# Mutating a Minibinder Against Viral A-type Inclusion Protein

The target is viral A-type inclusion protein, possibly a single domain of it: MKHVEQDLTTMRKAIDKARDMRYRAEAKLEELENQRTRLLNELEDLGVSPDSLDDEINRLEREIEQSLNDTWALIPRELINNE

The starting design is a 70-residue minibinder: SAANKLFGGDIIAAKARENRAMSNKIAKIKALRRLLRVLRKLEAGGLSREERESLRQEAIDIMEELERIP

Structure prediction before any mutation:
């Protein structure tokens, strides 16, 4: 009787632990899926493919460098060189 | 000649706005690249508990950074 009661209690605790582990795992998976969906939506809004992120960053960095150079060329030098 | 001065200033101001918007876009794409790398590591598995918690916190920090970019 005492051995059977200990076994049933141990089994009940293991079942409860497994249920809690499954619940926590399911919540983590849902969180990751939500984060991934938001990330993909943000990239779509920016017009950037996840597969070409590095290339797009390099392209944009070259583009802004050129745009900044073009902007500086519009400013008269006498307004820049005050020391 | 006053019209020329106004057009010159307006063009520079428009360029500055374009440059700021492009800079913000680059910052967002860079943050999204970092976030994608974090999520891929979490999805791949094989991490210790400490590594998973650190990566989850990093993902949260990146998302907060994204909210601060105009």
């Amino acid at each position: 009787m005492k051995h059977v009661e200990q076994d049933l209690t141990t089994m009940r605790k293991a079942i409860d632990k497994a249920r809690d582990m499954r619940y926590r795992a399911e919540a983590k998976l849902e969180e990751l899926e939500n984060q991934r969906t938001r990330l993909l939506n943000e990239l779509e809004d920016l017009g950037v493919s996840p597969d070409s992120l590095d290339d797009e960053i390099n392209r944009l960095e070259r583009e802004i460098e050129q745009s900044l150079n073009d902007t500086w060329a519009l400013i008269p030098r006498e307004l820049i060189n005050n020391e | 000649s006053a019209a020329n001065k106004l057009f010159g200033g307006d063009i520079i101001a428009a360029k500055a706005r374009e440059n700021r918007a492009m800079s913000n876009k680059i910052a967002k794409i860079k943050a999204l690249r970092r976030l994608l790398r974090v999520l891929r590591k979490l999805e791949a598995g094989g991490l210790s508990r400490e590594e998973r918690e650190s990566l989850r916190q990093e993902a949260i920090d990146i998302m907060e950074e994204l909210e601060r970019i105009p």

The site is an extended, mostly helical surface. Target residues such as Leu32, Leu39, Leu43, Ile57, Ile64 and Leu74 form a hydrophobic track, bordered by charged residues including Lys28, Arg36, Asp54 and Glu61. The binder lays its second helix along this track, while its third helix approaches target Lys28 and Gln35.

All structures and effects on binding here are computed from a model of the interface, and none is measured. Each trial makes one mutation in the current lead, the best design so far, which at first is the starting design.

## Trial 1: Glu43→Ala

Glu43→Ala is a predicted step back from the current lead. Binder Glu43, on helix 2, only grazes target Arg36, and alanine makes no lasting contact. Losing a negative charge near that arginine may matter, though so faint a contact explains little.

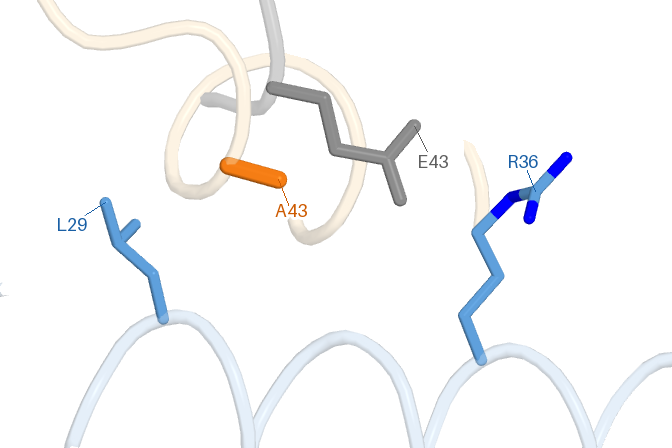
Binder Glu43→Ala, with the old side chain in gray, the new one in orange, and target Leu29 and Arg36 in blue. In every panel, a dashed line is a polar contact in that particular model; the text follows the consensus of the predictions, so the two can differ.

## Trial 2: Leu36→Ile

Predicted binding drops with Leu36→Ile. Either side chain rests against target Leu39 from helix 2, but binder Leu42 loses its contact with target Leu32. Isoleucine branches closer to the backbone than leucine, and that change of shape may disturb the fit farther along the helix.

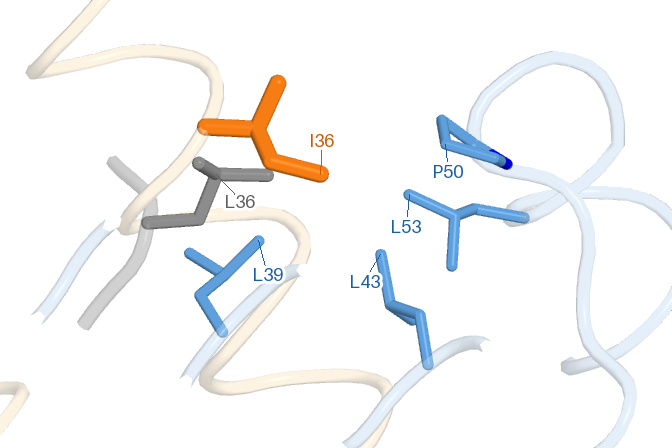
Binder Leu36→Ile, with target Leu39, Leu43, Pro50 and Leu53.

## Trial 3: Leu32→Met

Swapping in Leu32→Met is expected to leave an equally good binder. Binder Leu32, on helix 2, sits against target Leu39, Glu42 and Leu43. The longer methionine keeps these partners and also reaches target Leu46, without evident benefit. Ties, like losses, are not carried forward.

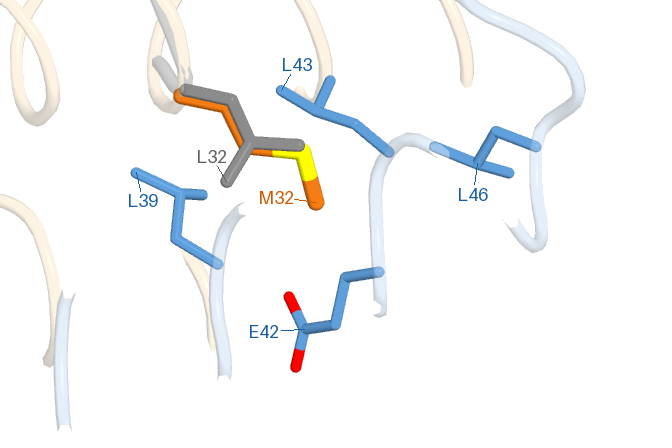
Binder Leu32→Met, with target Leu39, Glu42, Leu43 and Leu46.

## Trial 4: Leu39→Tyr

For Leu39→Tyr, computed binding is essentially unaltered. Binder Leu39, on helix 2, lies against target Gln35 and Arg36, whereas tyrosine touches only the arginine. Aromatic rings pair well with arginine, which may offset the lost contact. Leucine stays.

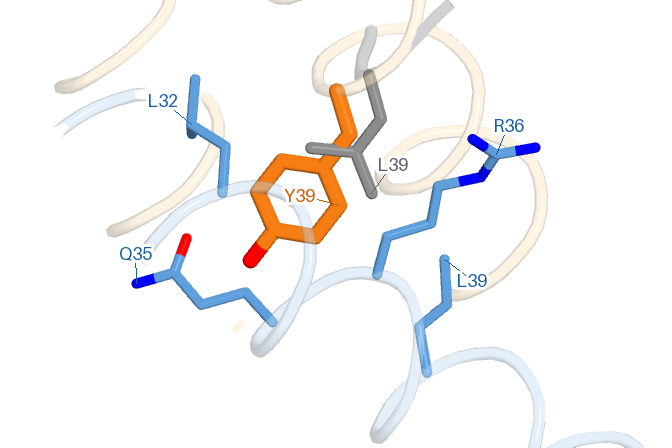
Binder Leu39→Tyr, with target Leu32, Gln35, Arg36 and Leu39.

## Trial 5: Arg56→Asp

Arg56→Asp is a predicted improvement on the current lead. Binder Arg56, on helix 3, presses against target Lys28, bringing positive charges together. Aspartate forms a salt bridge with the same lysine, so the gain probably comes from replacing repulsion with attraction. This variant becomes the current lead.

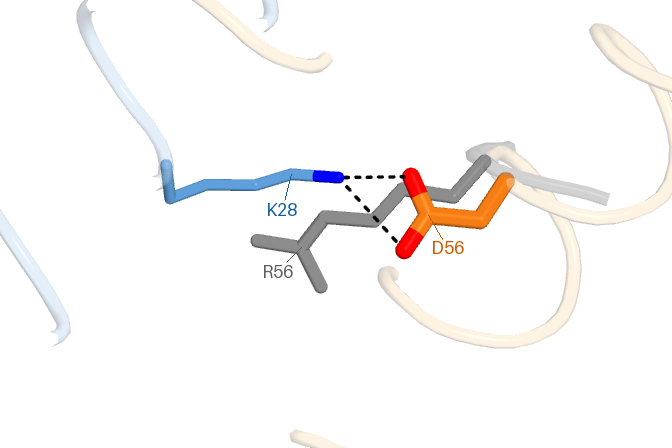
Binder Arg56→Asp, with target Lys28.

## Trial 6: Lys25→Leu

Modelled binding falls with Lys25→Leu. Binder Lys25, on helix 2, leans on target Leu46, but the mutant docks differently, with its leucine against target Leu32 and Gln35. A new hydrophobic patch may encourage this other arrangement, although the relocation makes a local cause hard to assign. Lysine is kept.

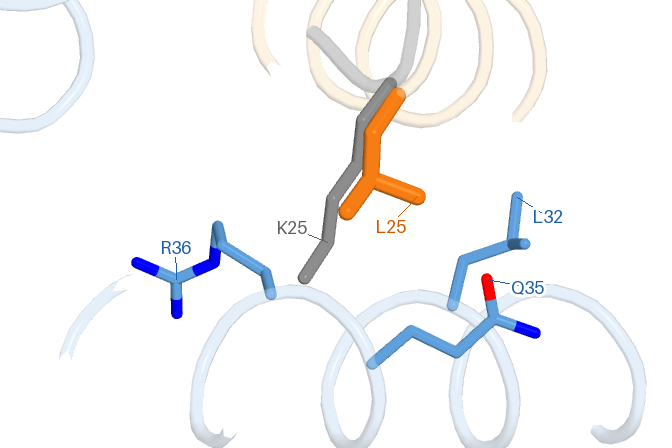
Binder Lys25→Leu, with the old binder superimposed on the new pose, beside target Leu32, Gln35 and Arg36.

## Trial 7: Ile29→Phe

Introducing Ile29→Phe is predicted to give a weaker binder. Binder Ile29, on helix 2, fits against target Val48 and Ile57. Phenylalanine also reaches target Leu46, Leu53, Glu56 and Leu60, yet binder Lys15 stops packing against target Leu74, and binder Asn19 against target Ser67. The bulky ring may act as a wedge, gaining local contacts at the expense of distant ones.

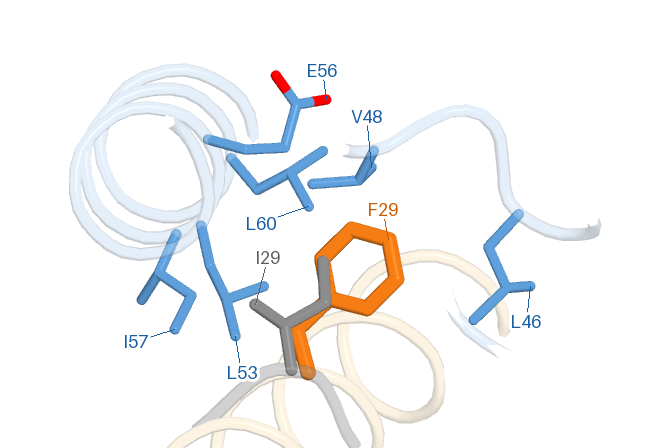
Binder Ile29→Phe, with target Leu46, Val48, Leu53, Glu56, Ile57 and Leu60.

## Trial 8: Ala59→Arg

For Ala59→Arg, computed binding is tighter. Binder Ala59, on helix 3, has no stable contact, whereas arginine lies against target Leu32 and Gln35 and hydrogen-bonds to the latter. Helix 2 gains too: binder Lys25 hydrogen-bonds to the backbone of target Leu46, binder Leu36 meets target Arg36, and binder Glu43 meets target Leu29.

Together, these gains apparently outweigh placing a positive charge near target Lys28. The current lead now carries both Asp56 and Arg59.

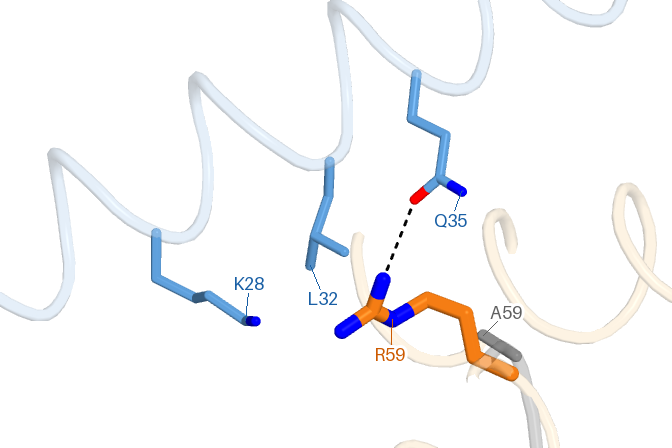
Binder Ala59→Arg, with target Lys28, Leu32 and Gln35.

## Trial 9: Lys30→Asn

Lys30→Asn is a predicted regression from the current lead. Binder Lys30, on helix 2, rests on target Ile57 and forms a salt bridge with target Glu61. Asparagine still touches the isoleucine but loses the bridge. Being short and polar, it probably offers too little hydrophobic surface to compensate.

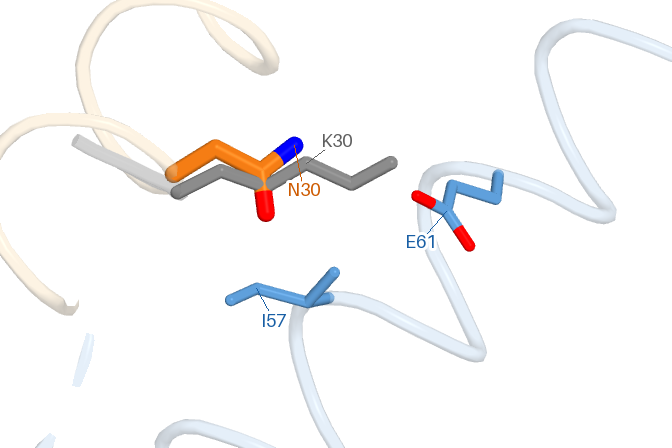
Binder Lys30→Asn, with target Ile57 and Glu61.

## Trial 10: Arg33→Ala

Predicted binding stays level with Arg33→Ala. Binder Arg33, on helix 2, covers target Leu53 and Ile57 and forms a salt bridge with target Asp54, while alanine retains only the leucine contact. The contacts do not explain the tie, which suggests that this bridge contributes little on balance. Arginine remains in the current lead.

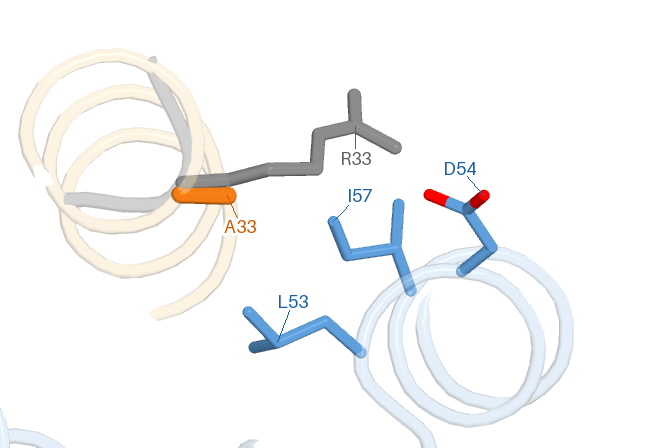
Binder Arg33→Ala, with target Leu53, Asp54 and Ile57.

## Trial 11: Glu53→Arg

With Glu53→Arg swapped in, the design is expected to bind about as well. Neither side chain at this helix 3 position holds a contact with the target, so the reversed charge presumably has no close partner there to attract or repel.

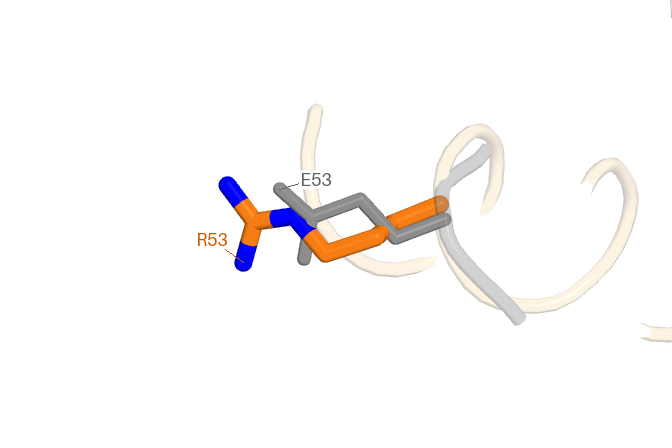
Binder Glu53→Arg, with no target residue close enough to draw.

## Trial 12: Asp56→Glu

Computed binding is about the same for Asp56→Glu. Both acids form the salt bridge from helix 3 to target Lys28, suggesting that charge matters more here than length. Elsewhere, target Leu39 gains binder Leu39 as a partner and loses binder Leu32, while binder Lys15 parts from target Thr71. Aspartate is retained.

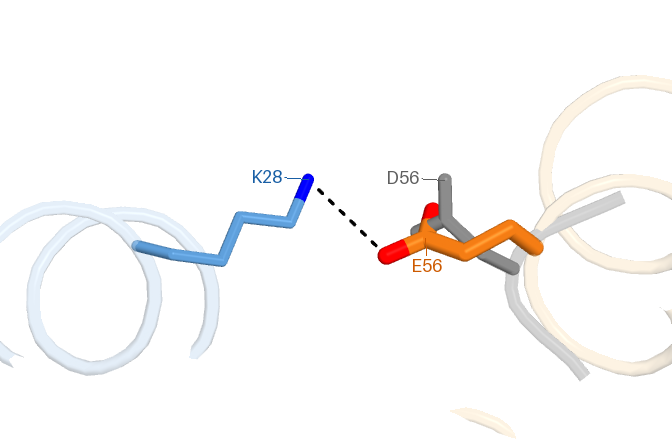
Binder Asp56→Glu, with target Lys28.

## Trial 13: Ile12→Phe

Ile12→Phe brings no clear predicted change from the current lead. Binder Ile12, early in helix 2, contacts target Leu74 and Ile75. Phenylalanine adds target Thr71, and binder Ile11 now touches target Leu74. This end of the interface seems to have room for a ring without rewarding it.

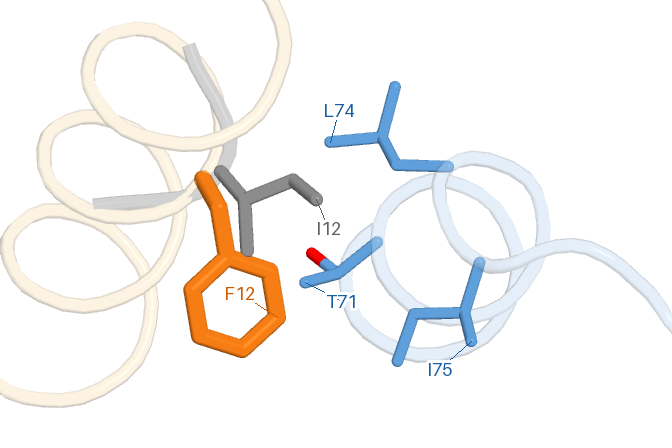
Binder Ile12→Phe, with target Thr71, Leu74 and Ile75.

## Trial 14: Ile12→Leu

Modelled binding holds steady with Ile12→Leu. Leucine meets target Leu74 and Ile75 just as isoleucine does. Taken with the phenylalanine result, this suggests that binder position 12 accepts hydrophobic side chains of various shapes. Isoleucine stays.

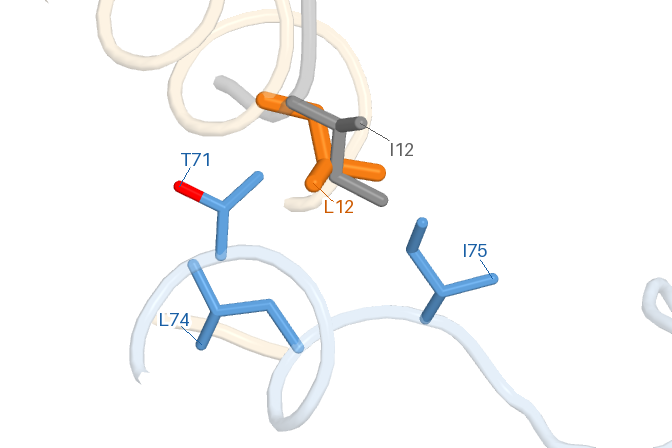
Binder Ile12→Leu, with target Thr71, Leu74 and Ile75.

## Trial 15: Phe7→Ala

Introducing Phe7→Ala leaves a binder of similar predicted strength. Binder Phe7 sits on helix 1, and neither it nor alanine makes a persistent contact with the target. The ring therefore appears dispensable for the modelled interface.

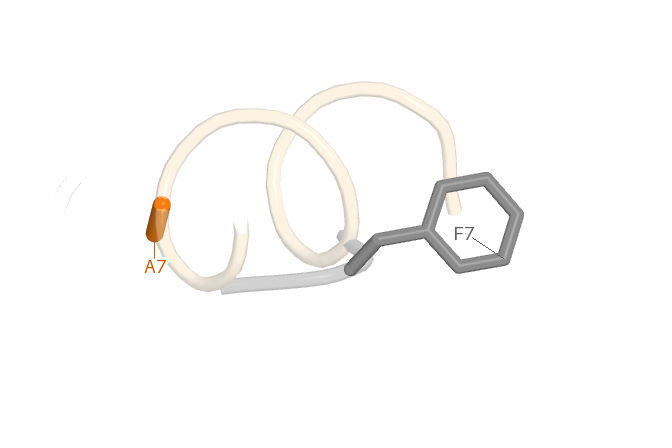
Binder Phe7→Ala, with the old binder superimposed on the new pose and no target residue near enough to draw.

## Trial 16: Lys30→Arg

For Lys30→Arg, computed binding is effectively unchanged. Arginine preserves the packing against target Ile57 and the salt bridge with target Glu61, although binder Lys25 loses its hydrogen bond to the backbone of target Leu46. One long, positive side chain seems to serve as well as the other, and lysine is kept.

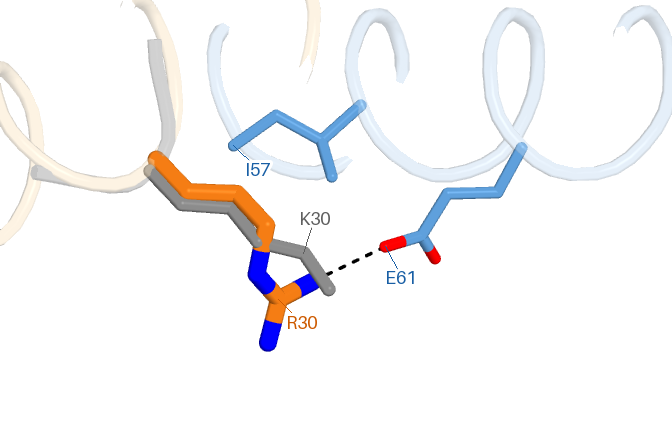
Binder Lys30→Arg, with target Ile57 and Glu61.

## Trial 17: Leu35→Pro

Leu35→Pro is a large predicted regression from the current lead. Binder Leu35, on helix 2, rests against target Leu39, whereas proline holds no contact and the binder shifts on the site. Packing is also lost between binder Arg33 and target Ile57, binder Leu36 and target Arg36, and binder Glu43 and target Leu29.

Proline lacks the amide hydrogen needed for a helical hydrogen bond, so it probably distorts the helix that carries most of the interface.

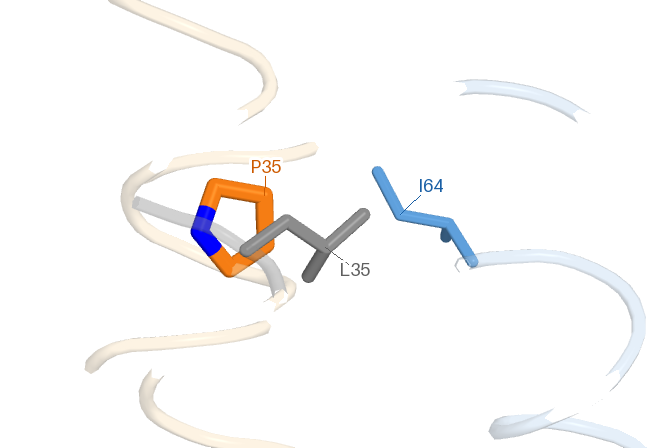
Binder Leu35→Pro, with the old binder superimposed on the new pose, beside target Ile64.

## Trial 18: Lys30→Leu

Predicted binding remains level with Lys30→Leu. Leucine keeps the contact with target Ile57 but gives up the salt bridge to target Glu61. Binder Ile29 gains target Leu43, while binder Lys28 loses target Leu46.

Asparagine loses the same bridge and fares worse, so the bridge alone cannot explain this position. Leucine may compensate with the hydrocarbon surface that asparagine lacks. The current lead is unchanged.

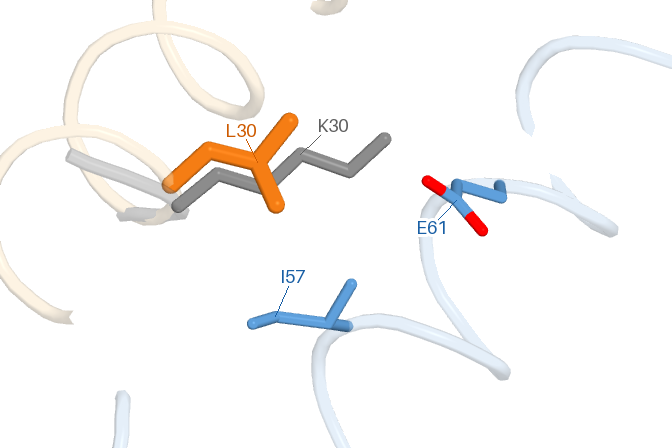
Binder Lys30→Leu, with target Ile57 and Glu61.

## Trial 19: Phe7→His

Swapping in Phe7→His is expected to give a comparable binder. Like phenylalanine and alanine, histidine at this helix 1 position has no lasting contact with the target, which probably explains why its greater polarity makes little difference.

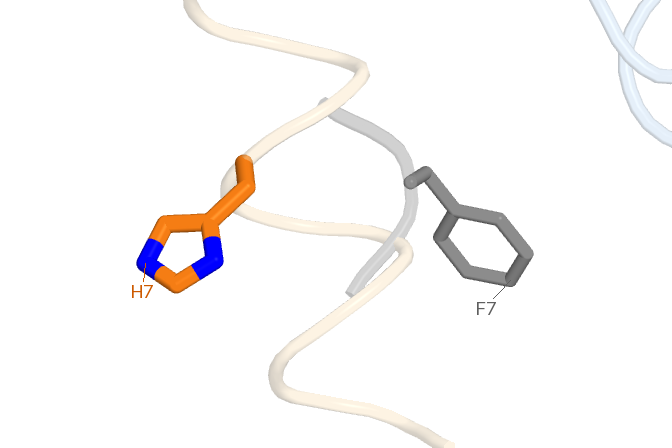
Binder Phe7→His, with the old binder superimposed on the new pose and no target residue within drawing range.

## The final design: Arg56→Asp and Ala59→Arg

The best design overall comes from trial 8 and combines Arg56→Asp with Ala59→Arg. It is predicted to bind far better than the starting design, and its interface is modelled with confidence.

Its sequence is: SAANKLFGGDIIAAKARENRAMSNKIAKIKALRRLLRVLRKLEAGGLSREERESLDQERIDIMEELERIP

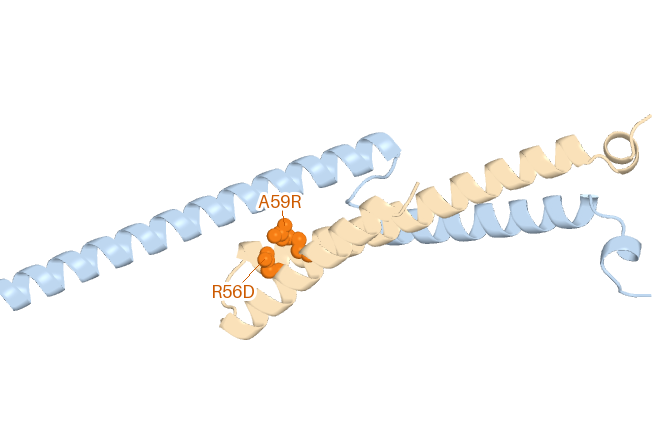
The final complex, with the target in pale blue, the binder in pale orange, and the side chains from Arg56→Asp and Ala59→Arg as orange spheres.

## What this target wants from a binder

The predictions favor an unbroken helix that lays hydrophobic side chains along the target's track. Binder Ile12, Met22, Ile26, Ile29, Leu32, Leu35, Leu36, Leu39 and Leu42 supply this face, although positions 22, 26 and 42 are untested. Alongside them, binder Asn19, also untested, hydrogen-bonds to target Ser67 and Thr71. Binder Lys25 bonds to the backbone of target Leu46, and binder Glu43 forms a salt bridge with target Arg36 in the final design.

Both predicted gains lie on helix 3. Binder position 56 favors an acid, aspartate or glutamate, opposite target Lys28. Position 59 favors arginine over alanine, probably because it can reach target Leu32 and hydrogen-bond to target Gln35.

Other binder positions allow some choice. Position 30 accepts lysine, arginine or leucine, all able to lay hydrocarbon against target Ile57. Position 12 takes isoleucine, leucine or phenylalanine, while position 32 tolerates methionine, 33 alanine and 39 tyrosine. Positions 7 and 53, outside the interface, are indifferent to the mutations tried.

In the binder, the predictions disfavor leucine at 25, a bulky ring at 29, asparagine at 30, isoleucine at 36, alanine at 43 and a positive charge at 56. Most strongly, they disfavor proline at 35, within the main binding helix.